# Tuning a minibinder against a bacterial HU protein

The target is a bacterial HU family DNA-binding protein.

Target sequence: MQKTDLIKQVAKAAEMSQADAAKAVNALIEVVTEALKNGEKVTITGFGTFEVRESAARTGTNPRTKEKITIAARKRPTFSPGSQLRDAVSGKSE

Starting binder sequence: SEFSVAIRFRINGVEEEYVARSESPEELKKEFEEMMKEVLEEIRASGGDFEIEFSFDADDPKEMIELMFELILIFVSLLQ

Here is the predicted structure of the unmutated complex.
């Protein structure tokens, strides 16, 4: 699903114009961006939590190429799925 | 600009981390989709407890947040 497809589905679900849905979706992105810049979490219950987290340097792997990639120590945006998404990951969601 | 995404996941206490890095956001999206399919397969085959977390990086903060949302939408699309 691309951003433009998301906007169309939001417009249909919320019974608003696509122009208004675009404004709402773009505003959501801006609000989350500003919250993360200020060190704040954004939690959408059931969906997940956006936050900036600091972690130590570590090594991850690209599973396709088998390349080891160093992940530098720094603050990064993170997303942690909430219960509804985790249930869907495990195949329990209907 | 360089873009990266890490999928950190733990299945029954065993942690792994998959990473993709690219100068092309379009190539990164393809890499992420393939990585995420593999992670989903591993989690579902286990049947046990799991944890999952995504982290994102890009040189430009605005591009980083937009990339984050695009990758989350790919993740959600794979859960159908």

Every structure and binding effect described here is computed rather than measured.

## Variant 1

The starting binder, our first template, receives three mutations: glutamate 31 to serine, aspartate 57 to asparagine and phenylalanine 75 to histidine. Glu31 forms a salt bridge with target Arg64, Asp57 pairs with target Arg74 and Arg76, and Phe75 rests on target Pro81, Leu85 and Val89.

The variant is a much poorer predicted binder. Those salt bridges vanish and His75 only grazes the nonpolar patch, so lost charge pairing and lost packing may both contribute.

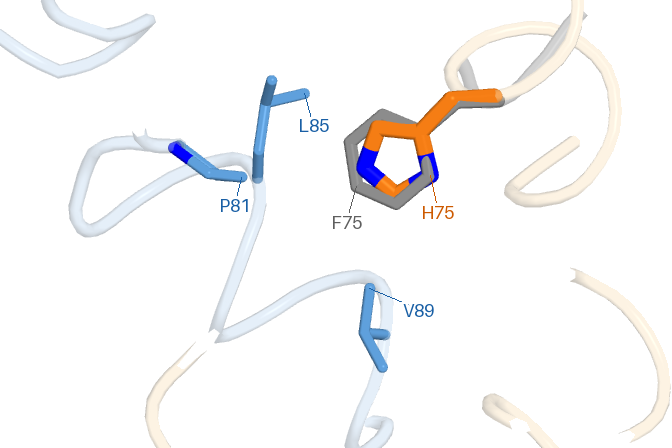
Phenylalanine 75 to histidine, with the old side chain gray, the new one orange and target Pro81, Leu85 and Val89 blue. In every panel, a dashed line is a polar contact in that particular model; a bond that most other predictions lack is treated as absent in the text.

## Variant 2

The mutations are alanine 20 to glutamine and methionine 68 to phenylalanine. Ala20 just reaches target Asn62, while Met68, on the binder's second helix, lies against target Leu36 and Phe50.

Together they are predicted to weaken binding. Gln20 hydrogen-bonds to Asn62, but binder Glu31 stops doing so. Phe68 shifts to target Pro77, Thr78 and Phe79, suggesting that flexible methionine fits the original spot better.

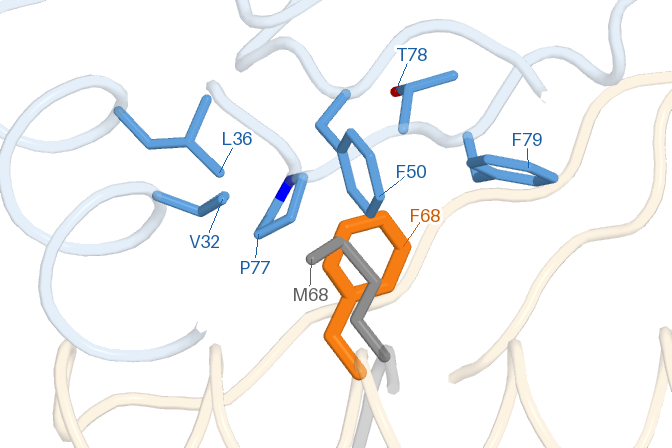
Methionine 68 to phenylalanine, with target Leu36, Phe50, Pro77, Thr78 and Phe79.

## Variant 3

This variant changes glutamate 38 to aspartate, glutamate 53 to isoleucine and phenylalanine 69 to aspartate. Glu38 brushes target Pro63, Glu53 pairs with target Arg53, and Phe69 covers target Ile29, Val32 and Phe50.

It is a poorer predicted binder. Ile53 trades the salt bridge for packing, and Asp69 scarcely reaches Ile29. A short, charged side chain probably suits this greasy surface badly.

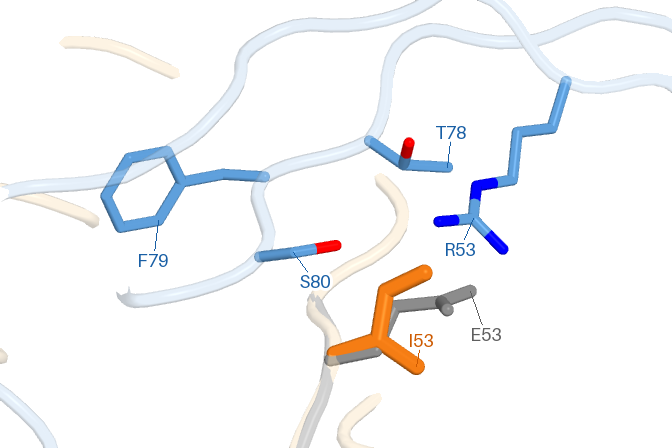
Glutamate 53 to isoleucine, near target Arg53 and Thr78.

## Variant 4

On the binder's third strand come glutamate 53 to aspartate and serine 55 to arginine. Glu53 pairs with target Arg53, and Ser55 skims target Arg58, Arg76, Pro77 and Thr78.

Predicted binding weakens. The shorter Asp53 meets target Thr78 and Ser80 but loses the salt bridge. Arg55 lies against Arg76 and near Arg58, where like charges may repel.

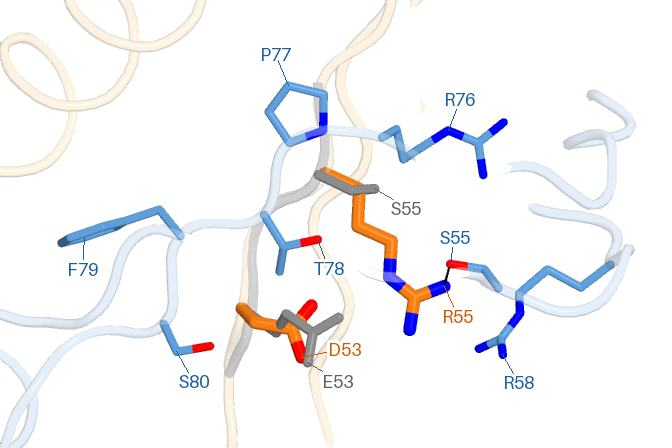
Glutamate 53 to aspartate and serine 55 to arginine, with target Arg58, Arg76, Thr78 and Ser80.

## Variant 5

Next are phenylalanine 54 to isoleucine and isoleucine 65 to leucine. Phe54 contacts target Phe79 and Pro81, and Ile65 touches target Thr33 and Pro77.

Predicted binding is about unchanged, and the template stays. Ile54 loses the ring's packing but keeps a backbone hydrogen bond to Phe79, while Leu65 adds target Lys37. Strand pairing may matter more than the ring at position 54.

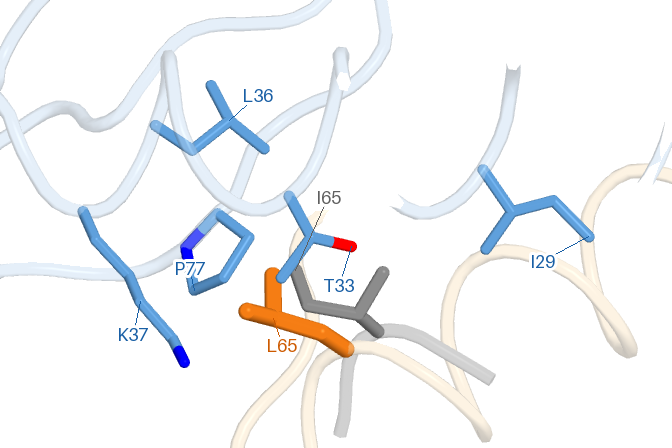
Isoleucine 65 to leucine, beside target Thr33, Lys37 and Pro77.

## Variant 6

The variant combines tyrosine 18 to phenylalanine, arginine 21 to lysine and phenylalanine 75 to tryptophan. Tyr18 touches target Pro63, Arg21 hydrogen-bonds to the backbone of target Thr70, and Phe75 covers target Pro81, Leu85 and Val89.

Binding is predicted to weaken greatly. Lys21 swaps the hydrogen bond for contact with target Ile69. Trp75 adds target Phe79, yet binder Arg44 loses contacts around Val89, so the larger ring may disturb its surroundings.

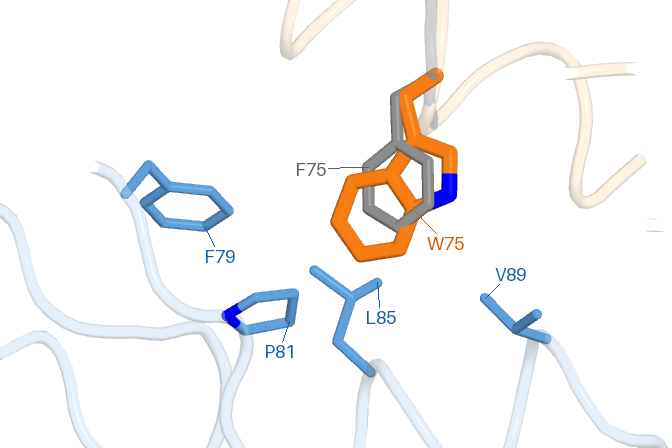
Phenylalanine 75 to tryptophan, among target Phe79, Pro81, Leu85 and Val89.

## Variant 7

Here the mutations are valine 19 to alanine, glutamate 42 to lysine and phenylalanine 54 to glutamine. Val19 meets target Gly60, Ile69 and Ile71, Glu42 has no lasting partner, and Phe54 touches target Phe79 and Pro81.

Predicted binding stays about level, and the template is kept. Ala19 loses Ile71 and Gln54 loses the ring's packing. Their backbone hydrogen bonds to target Thr61 and Phe79 survive, which may explain the tolerance.

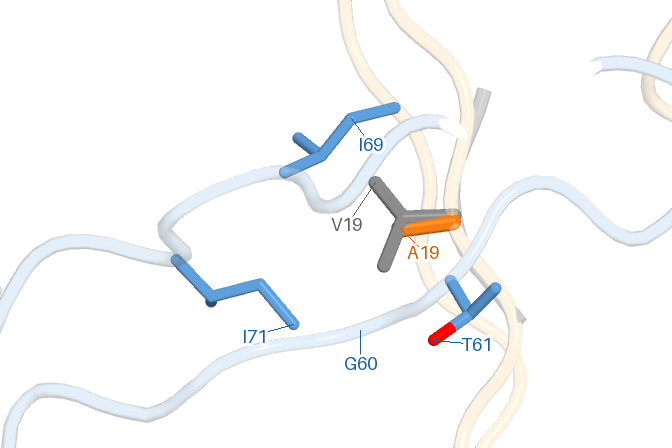
Valine 19 to alanine, with target Gly60, Thr61, Ile69 and Ile71.

## Variant 8

This variant carries phenylalanine 50 to histidine, proline 61 to glutamate and valine 76 to leucine. Binder Phe50 lies on target Arg86 and Val89, Pro61 makes no stable contact, and Val76 touches target Phe47 and Leu85.

It is a better predicted binder and becomes the template, carrying all three mutations forward. His50 adds a hydrogen bond to the Arg86 backbone, Glu61 reaches target Lys37, and Leu76 keeps valine's partners, perhaps filling the space more fully. Any of them could supply the gain.

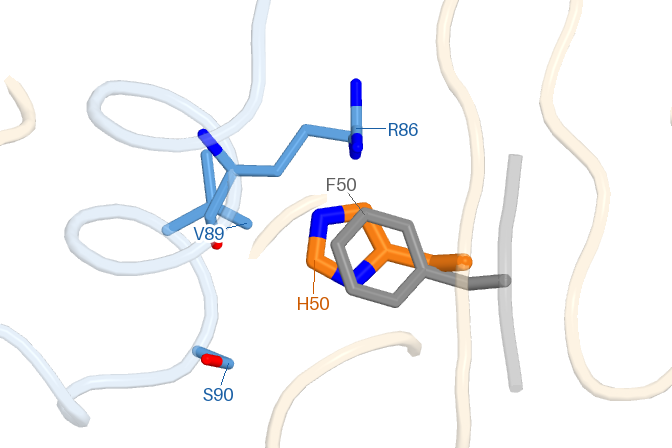
Phenylalanine 50 to histidine, beside target Arg86, Val89 and Ser90.

## Variant 9

The template receives leucine 40 to asparagine, glutamate 53 to valine and phenylalanine 69 to isoleucine. Leu40 touches target Val89, Glu53 meets target Arg53 and Thr78, and Phe69 spans target Ile29, Val32 and Phe50.

The result is a poorer predicted binder. Asn40 still touches Val89, but Val53 cannot form a salt bridge and Ile69 retains only Ile29. Being nonpolar may not be enough at position 69.

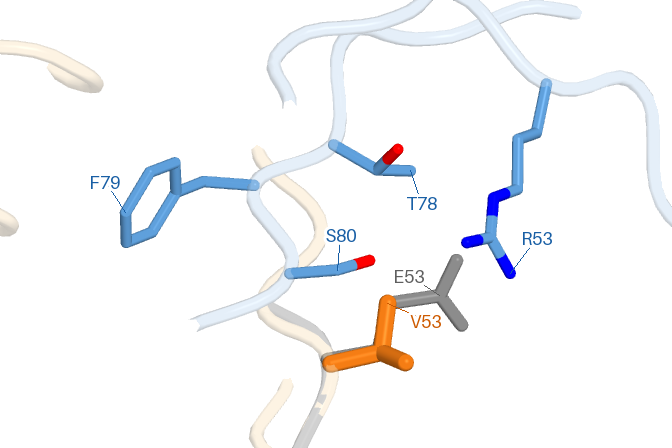
Glutamate 53 to valine, near target Arg53 and Thr78.

## Variant 10

The mutations are isoleucine 52 to valine, leucine 79 to glutamine and glutamine 80 to arginine. Ile52 contacts target Pro81 and Val89, Leu79 covers target Ala88 and Val89, and Gln80 grazes target Met1.

They are predicted to weaken binding. Val52 loses Val89, Gln79 loses Ala88, and Arg80 finds no lasting partner. Thinner nonpolar cover on this target helix is a plausible cause.

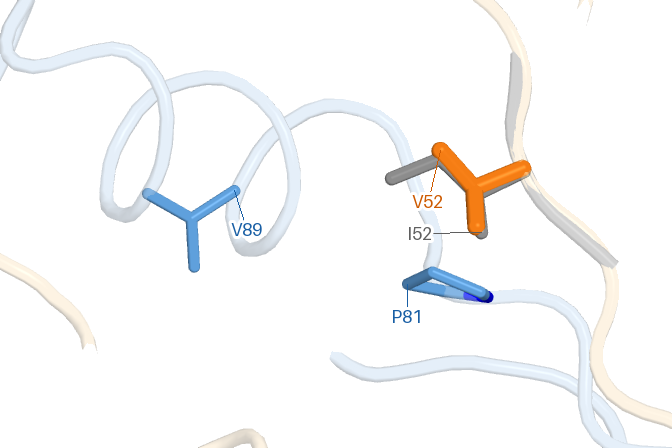
Isoleucine 52 to valine, with target Pro81 and Val89.

## Variant 11

This variant pairs arginine 44 to serine with leucine 76 to tyrosine. Arg44 hydrogen-bonds to the backbone of target Ala88 and Val89, and Leu76 sits against target Phe47 and Leu85.

Predicted binding weakens sharply. Ser44 lets go of the target, while Tyr76 hydrogen-bonds to the Phe47 backbone and exchanges Leu85 for target Phe79. Either mutation could loosen the hold on the target helix bearing Val89.

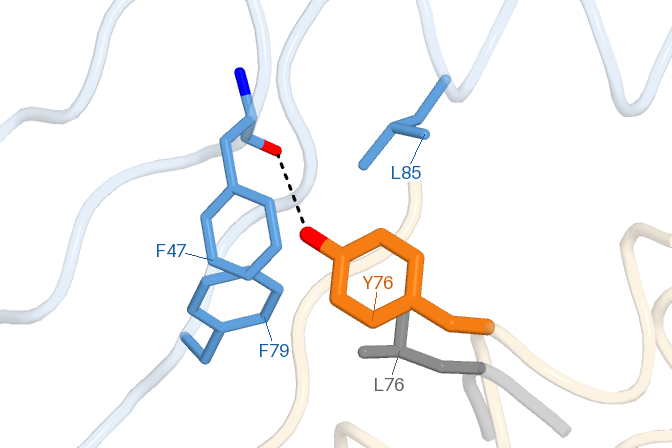
Leucine 76 to tyrosine, among target Phe47, Phe79 and Leu85.

## Variant 12

Now come glutamate 38 to alanine and leucine 76 to glutamate. Glu38 only brushes target Pro63, whereas Leu76 rests on target Phe47 and Leu85.

This is a much poorer predicted binder. Neither new residue holds a target contact. Since Glu38 had little to lose, the likelier cause is a charge facing the nonpolar site at binder position 76.

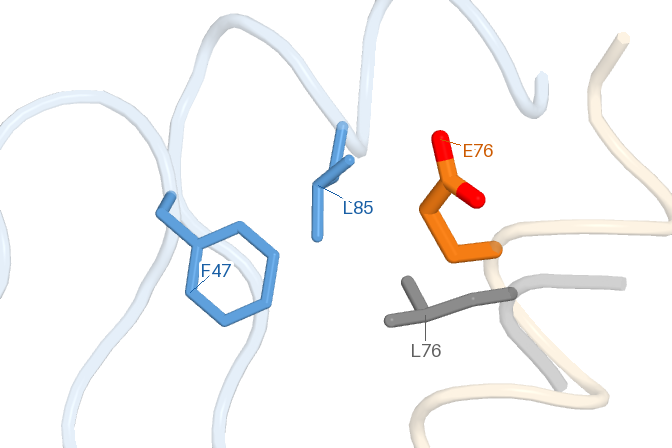
Leucine 76 to glutamate, with target Phe47 and Leu85.

## Variant 13

The variant changes isoleucine 52 to threonine, leucine 73 to phenylalanine and leucine 76 to phenylalanine. Ile52 touches target Pro81 and Val89, Leu73 meets target Met1, and Leu76 contacts target Phe47 and Leu85.

Much weaker binding is predicted. Phe73 moves to target Leu6 and Phe76 keeps leucine's partners, but Thr52 hardly reaches the target. Lost packing at position 52 may be responsible, as may crowding by the rings.

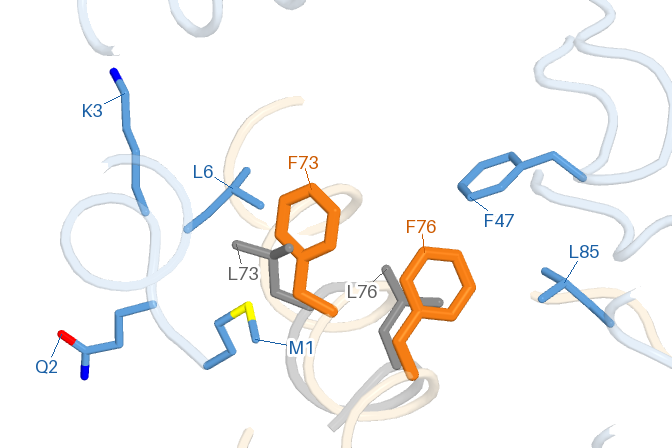
Leucine 73 to phenylalanine and leucine 76 to phenylalanine, with target Met1, Leu6, Phe47 and Leu85.

## Variant 14

Tyrosine 18 to tryptophan accompanies phenylalanine 69 to glutamine. Tyr18 leans on target Pro63, and Phe69 on target Ile29, Val32 and Phe50.

The pair makes a far poorer predicted binder. Trp18 keeps Pro63, while Gln69 keeps Ile29 and hydrogen-bonds to target Lys3. That bond probably cannot repay the lost aromatic packing.

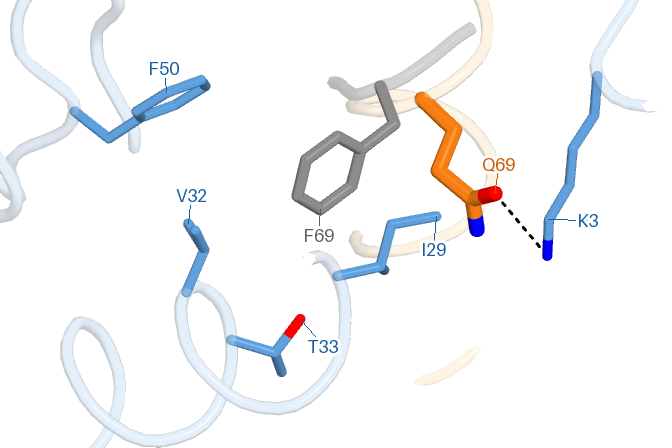
Phenylalanine 69 to glutamine, with target Lys3, Ile29, Val32 and Phe50.

## Variant 15

The mutations are alanine 6 to threonine, leucine 40 to methionine and phenylalanine 69 to aspartate. Ala6 grazes target Ile71, Leu40 touches target Val89, and Phe69 covers target Ile29, Val32 and Phe50.

Binding is predicted to weaken. Thr6 settles against Ile71, but Met40 and Asp69 make only glancing contact, so the nonpolar losses seem to outweigh that gain.

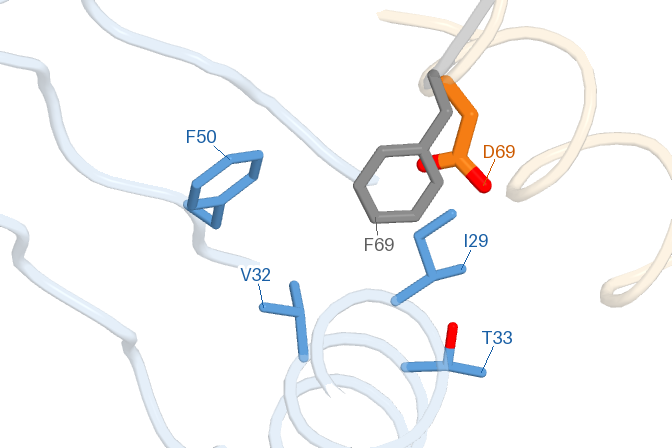
Phenylalanine 69 to aspartate, near target Ile29, Val32 and Phe50.

## Variant 16

This variant brings arginine 8 to tyrosine, tyrosine 18 to isoleucine and isoleucine 72 to asparagine. Arg8 lies against the like-charged target Arg58, Tyr18 touches target Pro63, and Ile72 meets target Phe50 and Phe79.

It is a much poorer predicted binder. The modelled complex is too uncertain for contacts to explain why, though polar asparagine facing aromatic rings is a reasonable suspect.

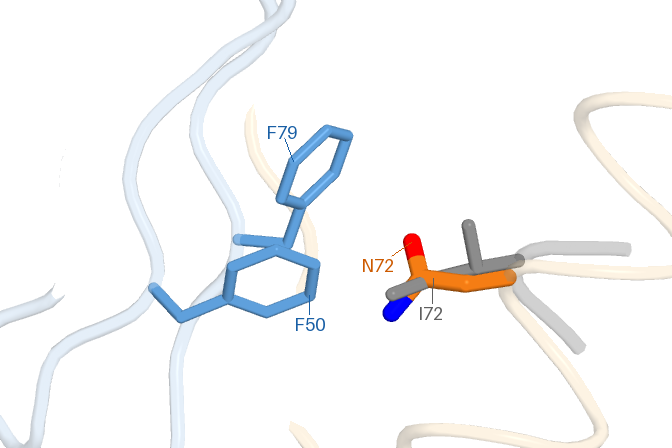
Isoleucine 72 to asparagine, with target Phe50 and Phe79.

## Variant 17

Next are arginine 44 to threonine, isoleucine 72 to leucine and leucine 76 to tyrosine. Arg44 hydrogen-bonds to target Ala88 and Val89, Ile72 touches target Phe50 and Phe79, and Leu76 meets target Phe47 and Leu85.

The combination is predicted to weaken binding. Leu72 keeps both partners, but Thr44 loses the hydrogen bonds and Tyr76 turns to target Met1, making those two the likelier causes.

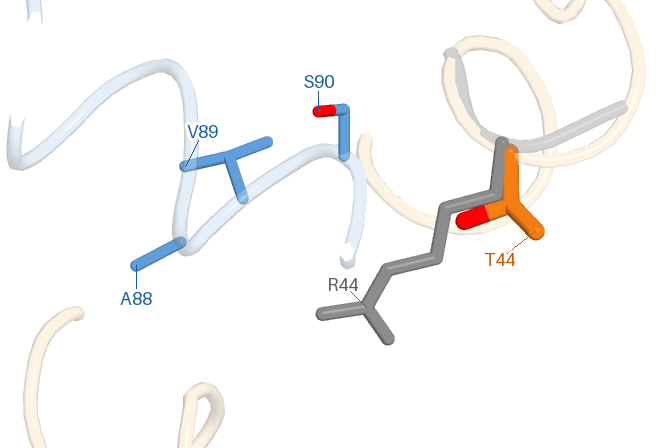
Arginine 44 to threonine, beside target Ala88, Val89 and Ser90.

## Variant 18

The template receives isoleucine 52 to glutamate, phenylalanine 54 to tyrosine and phenylalanine 69 to leucine. Ile52 contacts target Pro81 and Val89, Phe54 touches target Phe79 and Pro81, and Phe69 spans target Ile29, Val32 and Phe50.

A far poorer predicted binder results. Tyr54 preserves the old contacts, but Glu52 retains only Pro81 and Leu69 only Ile29. Reduced packing and a charge on a nonpolar surface may both count.

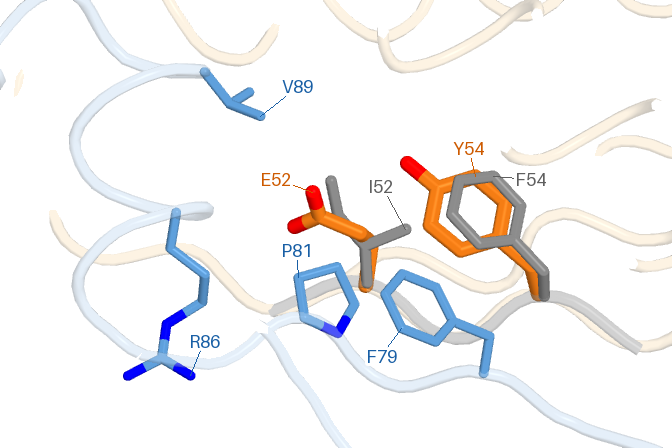
Phenylalanine 54 to tyrosine and isoleucine 52 to glutamate, with target Phe79, Pro81, Arg86 and Val89.

## Variant 19

The mutations are glutamate 17 to valine and proline 25 to lysine. Glu17, on the binder's second strand, forms a salt bridge with target Arg58, touches target Ile71 and pairs its backbone with target Thr61. Pro25 has no stable target contact.

They are predicted to strengthen binding, and both enter the template. Val17 keeps the backbone pairing and lies against target Arg58 and Gly60, while binder Glu53 takes up a salt bridge with Arg58. Valine's preference for strands may help, but an indirect effect of Lys25, which holds no target contact, cannot be excluded.

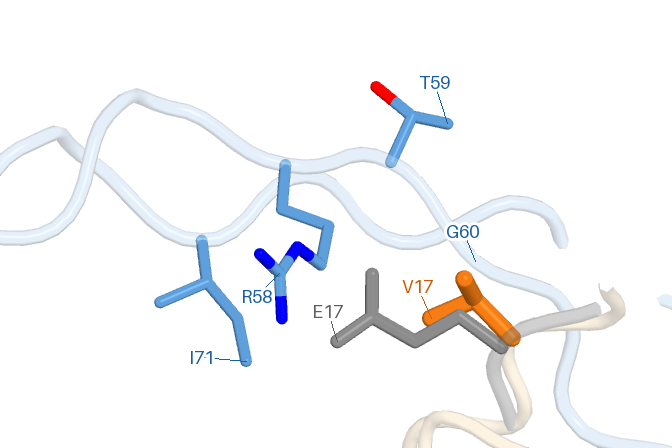
Glutamate 17 to valine, with target Arg58, Gly60 and Ile71.

## What the predictions favor

Variant 19 is the best design overall and a much better predicted binder than the start. It carries glutamate 17 to valine, proline 25 to lysine, phenylalanine 50 to histidine, proline 61 to glutamate and valine 76 to leucine.

Final sequence: SEFSVAIRFRINGVEEVYVARSESKEELKKEFEEMMKEVLEEIRASGGDHEIEFSFDADDEKEMIELMFELILIFLSLLQ

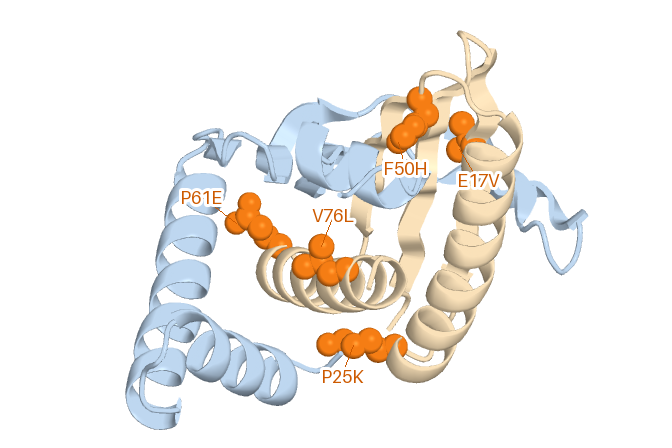
The final complex, with the target pale blue, the binder pale orange and side chains that differ from the start as orange spheres.

Every variant combines mutations, so preferences at single positions are inferences. The predictions chiefly favor well-fitted nonpolar side chains on the binder's second helix: Phe69 against target Ile29 and Val32, Met68 and Ile72 around target Phe50, Phe75 against target Pro81 and Val89, and Leu76 against target Phe47 and Leu85. Binder Leu40, Ile52 and Leu79 complete the cover around target Val89.

They also favor backbone pairing, of binder positions 17 and 19 with target Thr61 and of positions 54 and 56 with target Phe79 and Pro77. Side chains at 17, 19 and 54 have some freedom. Among polar groups, binder Glu31, Glu53 and Asp57 suit the target's arginines, while binder Arg44 and His50 hydrogen-bond to the backbone of the helix bearing target Val89.

The predictions argue against polar or charged residues at binder positions 52, 69, 72 and 76, smaller side chains at 44 and 69, aromatic rings at 68 and 76, histidine or tryptophan at 75, and added positive charge beside the target's arginines.